# Nanobody variants against an actinomycete SnoaL-like protein

The nanobody covers a largely nonpolar surface of a SnoaL-like domain-containing protein from Actinomycetes. One side is a loop rich in proline and glycine, another is an aromatic loop, and helices and strands line the region between them. All structures and changes in binding described here come from computation, not experiment.

Target: MNTHITSARDVPTRLFAAFDAGDIAAVDTLVSPDLVDHNLPPGAPSAIEGMKGMIAAMRDGFTNPHHEIVYQAETDDGWVVSQWVVTATHTGPWFGLPATGRDVTCSGIDLARVVDGRIVEVRHVEELLQLQMQMQLTG

Starting nanobody: EVQLVESGGGLVQTGDSLRLSCAASGSISSAFAVAWFRQAPGKQRELVARVFLTGITNYADFAKVRFTISRDTAKQTVYLQMSSLRPEDTAVYYCAVAFRFYPYWGQGTQVTVSS

Predicted complex (target, then binder):
């Protein structure tokens, strides 16, 4: 008989895969409905609904998204630190910008606190200037 | 709960000016882009003006001369200054913020321009 154990880092890793797959339903299994996002973007309705909206928007404006985890570590108190790079192709209209056809990349760091196989709390930063330079420079 | 709240709309006459405001409860300095969109009855939502993180600004053709977008990071507020208003400008005006790939929307403020 085997006990099925999910290590803390499995949860954010599976969440990045859900983003790549456009799998909104996976959020409900990997993330607490009461998720606290310490860096919640202005205008987001809630942390979990903002996350689901992000997955949907990726499917609408971009193709072939892929998150690569470049570095990952766990803390003694259940936080998982993930340094990631996402790549995708800008194939749909987005925020008043027509599709450019360009490959784009964005990088960032998430801190996710995992309790009982779910993310309950996040902190995150992103290199948004890097992303803007890629979407704006061709003219 | 972070939200975008538009204000400053109303009923005005052709030729009038209005200043729309959008208050964010979070930091707009962390937004990839901020924008105003509008939607007239029976039409699709369309870009009015957008300002990116770097300050680069884009305007729709109808807005280039008459409208100015700006932001005040100390007040966490985005503005749309509208002048020489025309009946064709009648619409619900929406504040929007893009974070990475996802836009977040305010509830909108009605602008009605009568002749």
């Amino acid at each position: 008989m085997n006990t099925h154990i999910t290590s803390a880092r499995d949860v954010p890793t599976r969440l990045f895969a859900a983003f790549d797959a456009g799998d909104i339903a996976a959020v409900d299994t990997l993330v607490s409905p009461d998720l606290v996002d310490h860096n919640l973007p202005p205008g987001a309705p809630s942390a979990i609904e903002g996350m689901k909206g992000m997955i949907a928007a990726m499917r609408d404006g971009f193709t072939n998204p892929h998150h690569e985890i470049v570095y990952q570590a766990e803390t003694d108190d259940g936080w998982v630190v993930s340094q990631w790079v996402v790549t995708a192709t800008h194939t749909g209209p987005w925020f008043g910008l027509p599709a450019t056809g360009r490959d784009v990349t964005c990088s960032g760091i998430d801190l996710a606190r995992v309790v009982d196989g779910r993310i309950v709390e996040v902190r995150h930063v992103e290199e948004l200037l890097q992303l803007q330079m890629q979407m704006q420079l061709t003219g | 709960e972070v939200q975008l709240v538009e204000s400053g709309g109303g009923l005005v006459q052709t030729g009038d000016s209005l200043r729309l405001s959008c208050a964010a409860s979070g930091s707009i300095s962390s937004a990839f882009a901020v924008a105003w969109f509008r939607q007239a009855p029976g039409k699709q939502r369309e870009l009015v003006a957008r300002v990116f993180l770097t300050g680069i600004t884009n305007y729709a053709d109808f807005a280039k001369v008459r409208f100015t977008i700006s932001r005040d990071t100390a007040k966490q507020t985005v503005y749309l200054q509208m002048s020489s208003l025309r009946p064709e400008d009648t619409a619900v005006y929406y504040c929007a913020v893009a974070f990475r790939f996802y836009p977040y929307w305010g509830q909108g403020t009605q602008v009605t321009v009568s002749s």

Residues are numbered sequentially along each chain, without an antibody scheme. All mutations are in the nanobody, and each variant is made from and compared with the current lead, initially the starting design.

## 1. T54S

T54 in CDR2 packs against target Q132 and hydrogen-bonds to it through side chain and backbone. The predicted effect of serine is negative, and no reliable binding geometry emerges. Serine keeps the hydroxyl, so the missing methyl group may matter for packing or orientation.

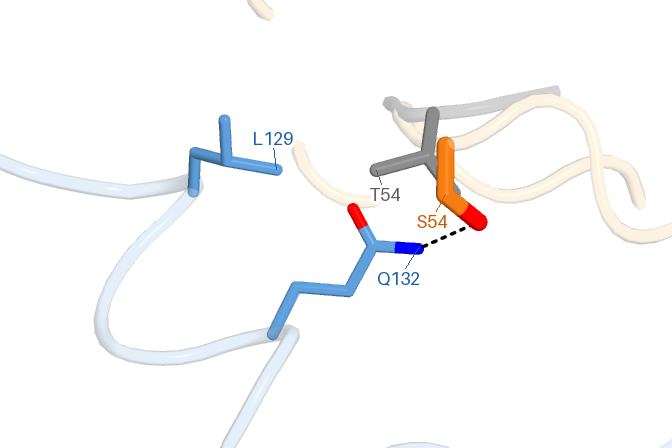
T54S near target L129 and Q132, with the old side chain gray, the new one orange and target residues blue. Only one of the repeated predictions is pictured each time, with dashes for its possible hydrogen bonds; a bond that most other predictions lack is treated as absent in the text.

## 2. R100V

R100 in CDR3 lies against target M54, W84 and E126. Valine is predicted to impair binding severely, leaving the complex uncertain. A short, branched side chain probably cannot reach as far, and it brings no positive charge to the acidic E126.

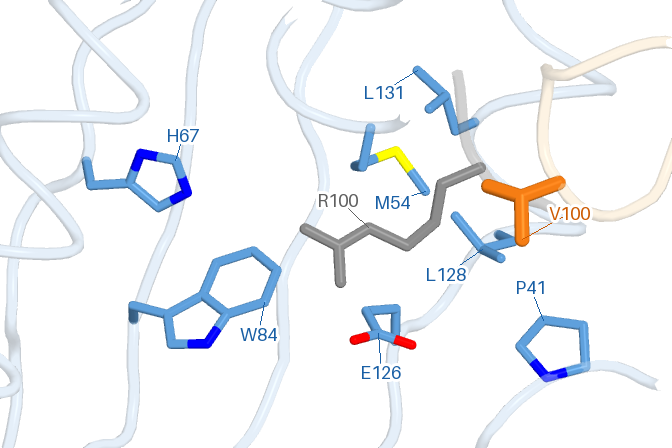
R100V with target M54, W84 and E126.

## 3. F32L

F32 in CDR1 contacts target W94, L131, Q132 and M135. Leucine is expected to help, and this variant becomes the current lead. L32 gives up M135 but keeps the rest, while nanobody F101 gains target V86. A smaller hydrophobic residue may let the neighboring loops settle more closely.

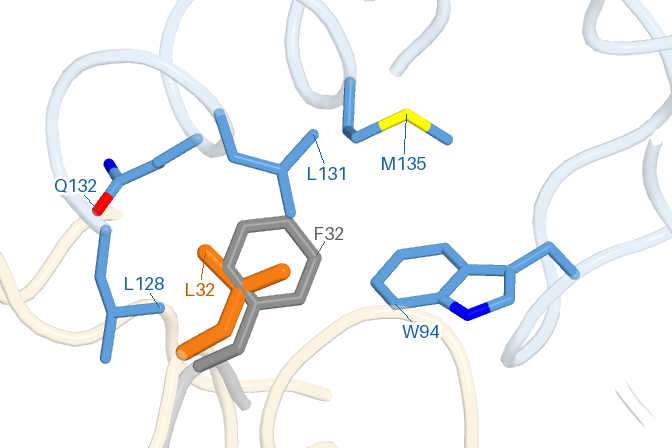
F32L among target W94, L131, Q132 and M135.

## 4. F101I

F101 in CDR3 packs among target M58, F62, V86 and L131, and its backbone hydrogen-bonds to target W94. With isoleucine, the predicted effect is strongly negative and the nanobody cannot be placed reliably. This hydrophobic pocket seems to need the reach and flat shape of a ring.

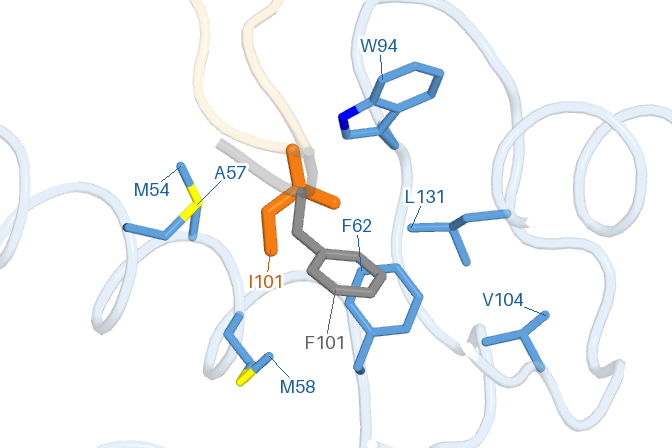
F101I with target M58, F62, W94 and L131.

## 5. L32F, F52Y and R100F

L32 touches target W94, L131 and Q132; F52 in CDR2 touches target W94, Q132 and Q136; and R100 touches target W84 and E126. Together the mutations are expected to hurt badly, and no dependable complex is obtained. Losing the charge at 100 is a plausible contributor, but the effects cannot be separated.

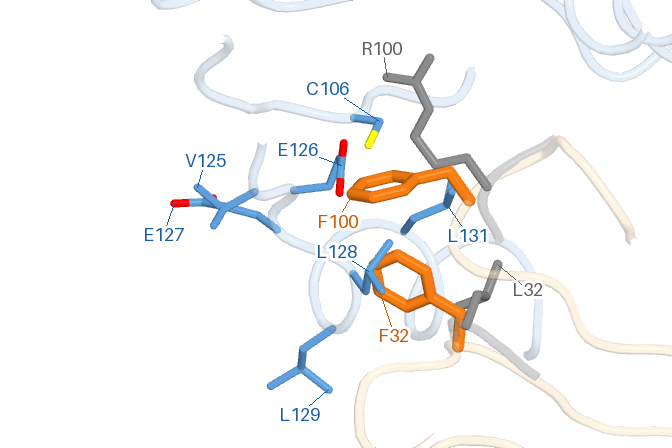
R100F and L32F overlaid on the current lead's pose, with target C106, E126, L128 and L131.

## 6. L32Y

L32 sits against target W94, L131 and Q132. Tyrosine is predicted to impair binding greatly, with no clear docking arrangement. Phenylalanine was accommodated in the starting design, so the added hydroxyl may be too bulky or too polar here.

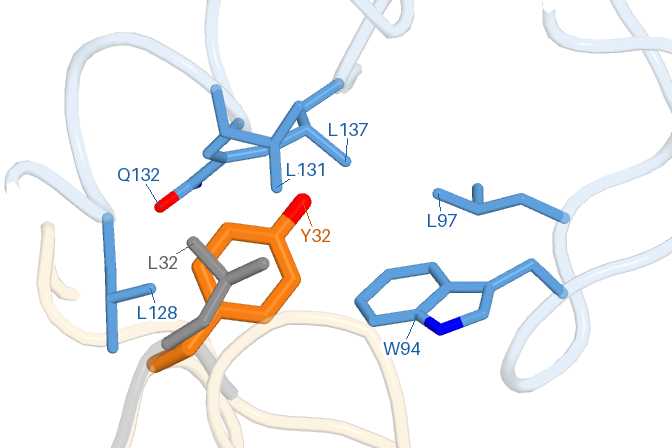
L32Y beside target W94, L131 and Q132.

## 7. R50T

R50 in CDR2 packs against target F95 and L97 and hydrogen-bonds to the F95 backbone. For threonine, the predicted effect is negative.

T50 keeps both interactions with F95 but loses L97. Nanobody F52 picks up L97 and nanobody N58 bonds to the target G96 backbone, while nanobody F37 loses G96. The longer arginine probably covers this loop better.

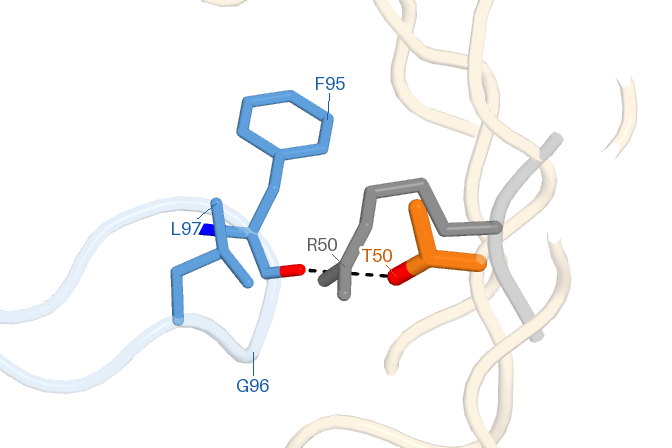
R50T against target F95, G96 and L97.

## 8. S27E, R100K and Y104W

S27 in CDR1 only grazes target P42, and R100 contacts target W84 and E126. Y104 in CDR3 lies along target P41, G43, A44, P45 and G50. The combination is predicted to improve binding, and all three mutations are carried forward.

E27 remains peripheral, K100 contacts target C106 and E126, and W104 adds target M54. Nanobody S25 gains hydrogen bonding to the target G43 backbone, while nanobody Y102 loses target G53. The larger ring may seat the loop better, though this variant alone cannot assign credit.

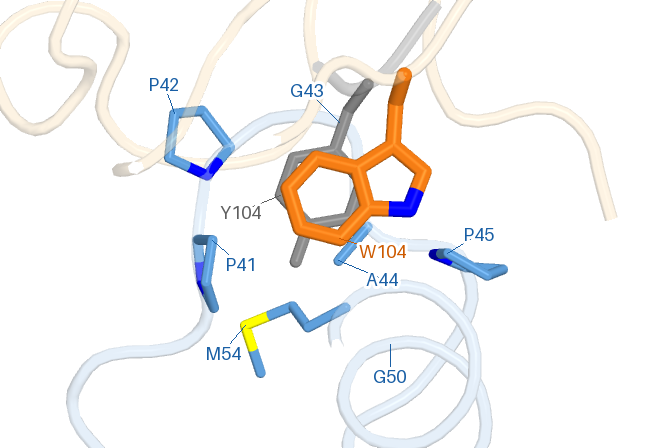
Y104W along target P41 to P45, G50 and M54.

## 9. Y102R

Y102 in CDR3 rests on target M54 and A57. Arginine is expected to hurt considerably.

R102 retains both contacts, packs on target G53 and hydrogen-bonds to its backbone. Nanobody K100 and F101 gain target M54 as W104 loses it, and nanobody F52 gains target W94. The contacts do not readily explain the penalty, but a charge may suit this nonpolar helix face poorly.

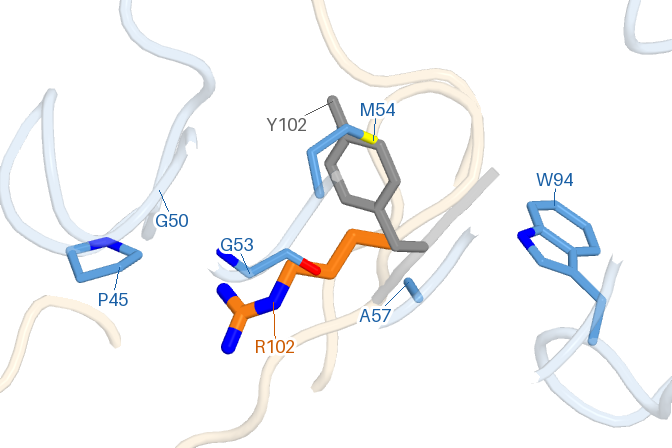
Y102R beside target G53, M54 and A57.

## 10. F52L, P103G and W104R

F52 contacts target Q132 and Q136, P103 in CDR3 contacts target F95, and W104 spans the target's P41–P45 loop, G50 and M54. The joint predicted effect is strongly negative, and the binding mode is unresolved. Removing aromatic surface while loosening CDR3 with glycine could be responsible, but no mutation is isolated.

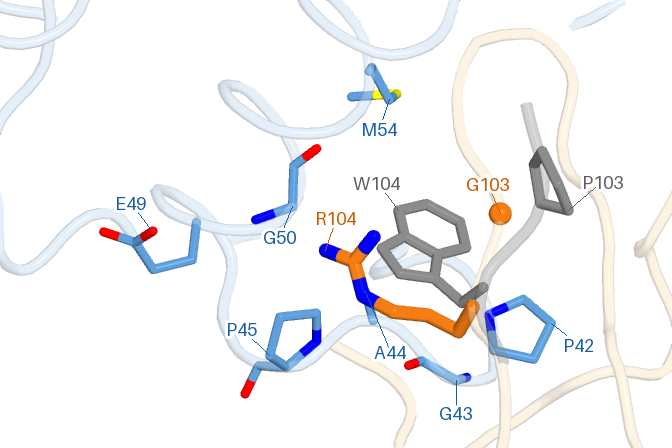
W104R and P103G overlaid on the current lead's pose, with target P42 to P45, G50 and M54.

## 11. W104Y

W104 covers target P41, G43, A44, P45, G50 and M54. Restoring tyrosine is predicted to impair binding sharply.

Y104 keeps only P41, G43 and A44. Nanobody S25 loses its hydrogen bonding to G43 and nanobody L47 loses target G96, although nanobody L53 gains target L129. The broader indole apparently bridges loop and helix better, which supports a role for tryptophan in variant 8.

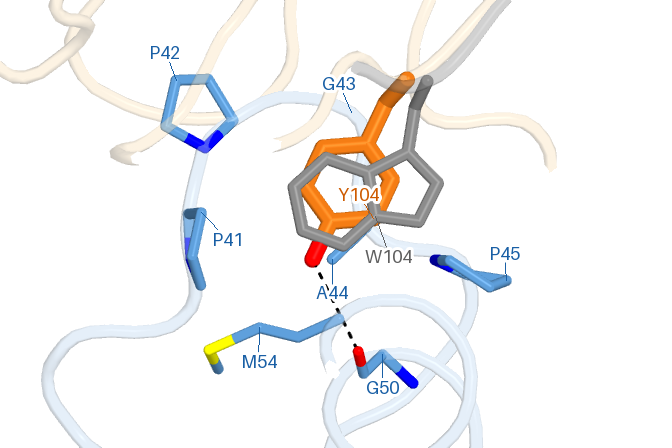
W104Y with target P41 to P45, G50 and M54.

## 12. E27S

E27 makes only glancing contact with target P42. With serine restored, the predicted effect is essentially neutral, and the current lead keeps glutamate. S27 is equally peripheral, and nanobody S25 loses part of its hydrogen bonding to target G43. Glutamate therefore probably contributed little to variant 8.

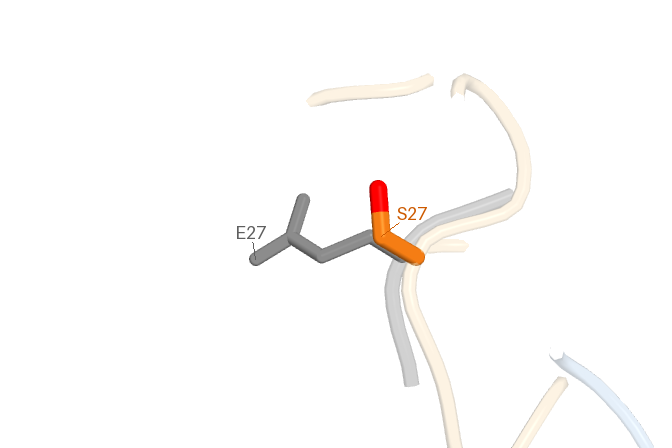
E27S, with no target residue close enough to be drawn.

## 13. I56L

I56 in CDR2 just brushes target Q132 and Q136. Leucine is predicted to improve binding and is carried forward. L56 packs against Q136, perhaps because branching farther from the backbone brings its methyl groups within better reach.

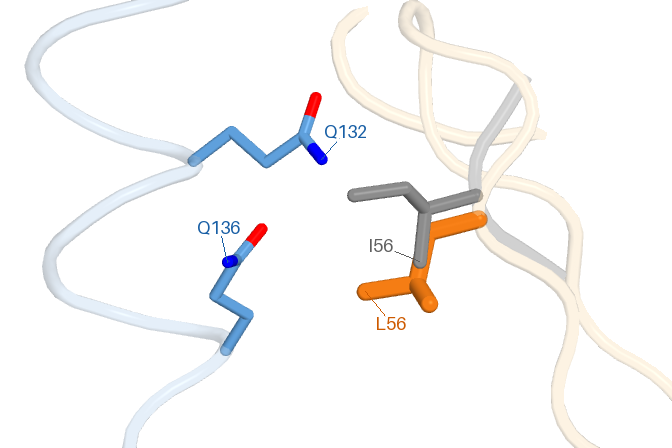
I56L near target Q132 and Q136.

## 14. K100R, Y102R and W104Y

K100 contacts target C106, E126 and L131; Y102 contacts target M54, A57 and M58; and W104 contacts target G43 to P45, G50 and M54. This set is expected to hurt.

R100 packs on target M54, W84 and E126. R102 trades M58 for target G53 and bonds to the target E49 backbone. Y104 gains target P41 but loses G50 and M54, and nanobody S25 loses its main-chain bond to G43. The penalty is milder than for Y102R or W104Y alone in the previous lead, suggesting that effects in CDR3 depend on context.

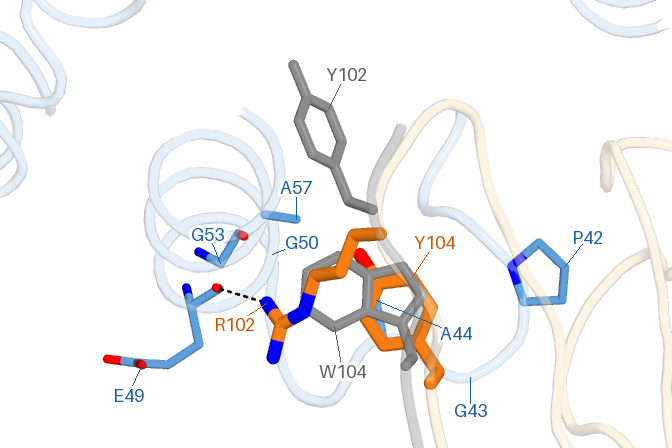
W104Y and Y102R with target G43, E49, G50, G53 and A57.

## 15. F52L, T54H and F99Y

F52 packs on target W94 and Q132, T54 hydrogen-bonds to target Q132, and F99 in CDR3 contacts target P41, M54, H124 and E126. The mutations are together predicted to impair binding severely and give no trustworthy placement. Disturbing the fit around Q132 or crowding position 99 with a hydroxyl could each contribute.

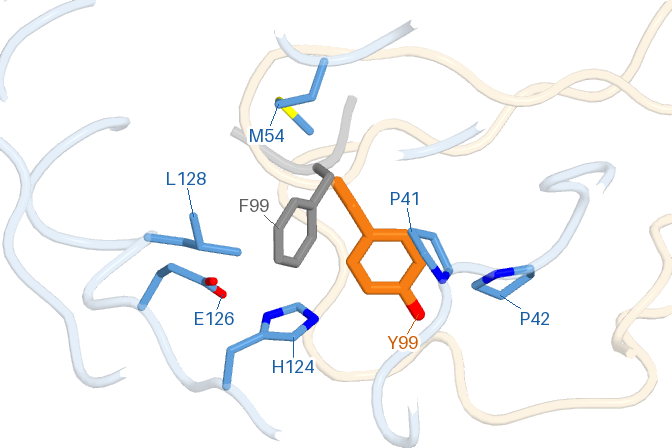
F99Y among target P41, M54, H124 and E126.

## 16. Y102R

In the current lead, which now carries L56, Y102 touches target M54, A57 and M58. The predicted effect of arginine is again strongly negative.

R102 exchanges M58 for target G53, and nanobody K100 and F101 gain M54. Nanobody S25 loses its hydrogen bonding to target G43, and F101 loses target V104. The repeated result suggests that this helix face prefers an uncharged ring.

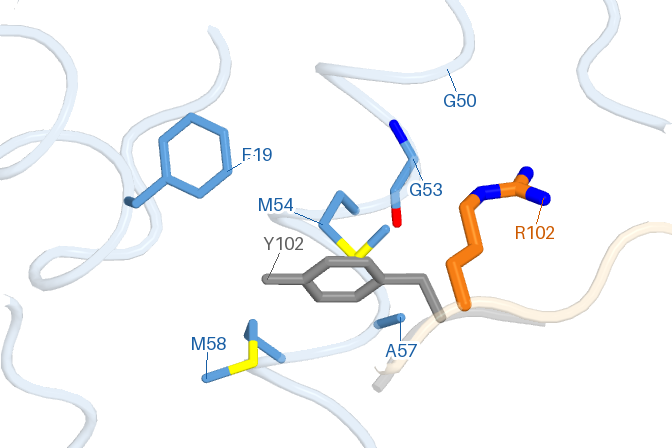
Y102R with target G53, M54, A57 and M58.

## 17. A96K

A96, at the base of CDR3, packs against target F95. Lysine is expected to hurt greatly, and the complex is poorly defined. There is probably no room for a long, charged side chain where the nanobody surrounds the F95 ring.

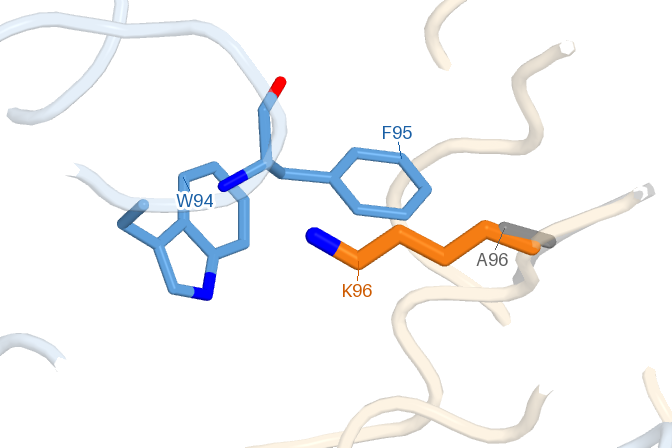
A96K overlaid on the current lead's pose, with target W94 and F95.

## 18. S30T, L32R and L56A

S30 in CDR1 skims target P42 and L128, L32 contacts target W94, L131 and Q132, and L56 contacts target Q136. The combined predicted effect is strongly negative, with no credible docking. A charge in the hydrophobic site at 32 and lost packing at 56 are plausible causes, though neither is tested alone.

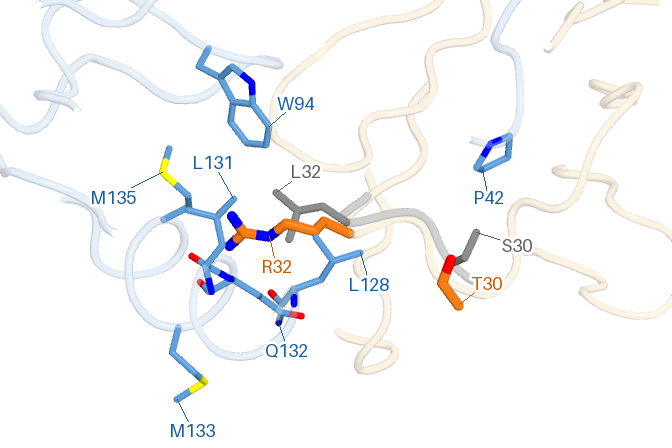
L32R and S30T overlaid on the current lead's pose, with target P42, W94, L128, L131 and Q132.

## The final design and what the target favors

The best design overall is variant 13, which carries S27E, F32L, I56L, R100K and Y104W. Its interface is modelled with confidence, and it is predicted to bind far better than the starting nanobody.

Final nanobody: EVQLVESGGGLVQTGDSLRLSCAASGEISSALAVAWFRQAPGKQRELVARVFLTGLTNYADFAKVRFTISRDTAKQTVYLQMSSLRPEDTAVYYCAVAFKFYPWWGQGTQVTVSS

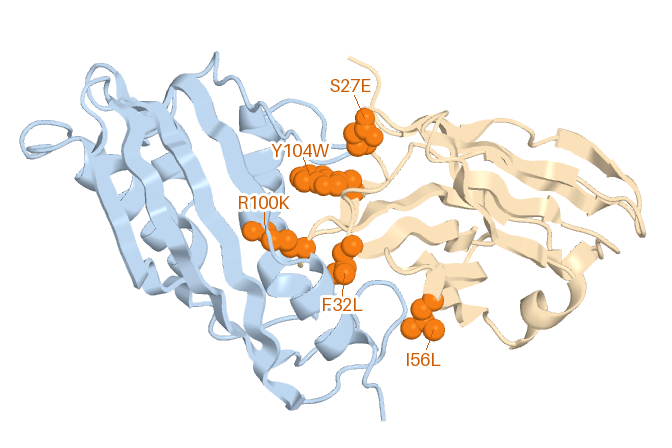
The final complex, with the target pale blue, the nanobody pale orange and side chains that differ from the start as orange spheres.

The predictions favor an aromatic CDR3 around a long, positively charged residue. Nanobody F101 fills the pocket at target M58 and F62, Y102 rests on target M54 and A57, and W104 bridges the target's G43 loop and M54. Lysine or arginine at 100 lies beside target E126.

Around target F95, they favor keeping a small A96 and a long R50 in the nanobody. Along the helix bearing target Q132 and Q136, they favor leucine at 32 and 56 and threonine at 54. Position 27 accepts serine or glutamate.

The substitutions they disfavor are tyrosine at 32, lysine at 96, arginine at 102, and smaller side chains at 50, 54, 101 and 104 or valine at 100. Nanobody F52, F99 and P103 also sit in the interface, but they were changed only in combinations, so their individual requirements remain open.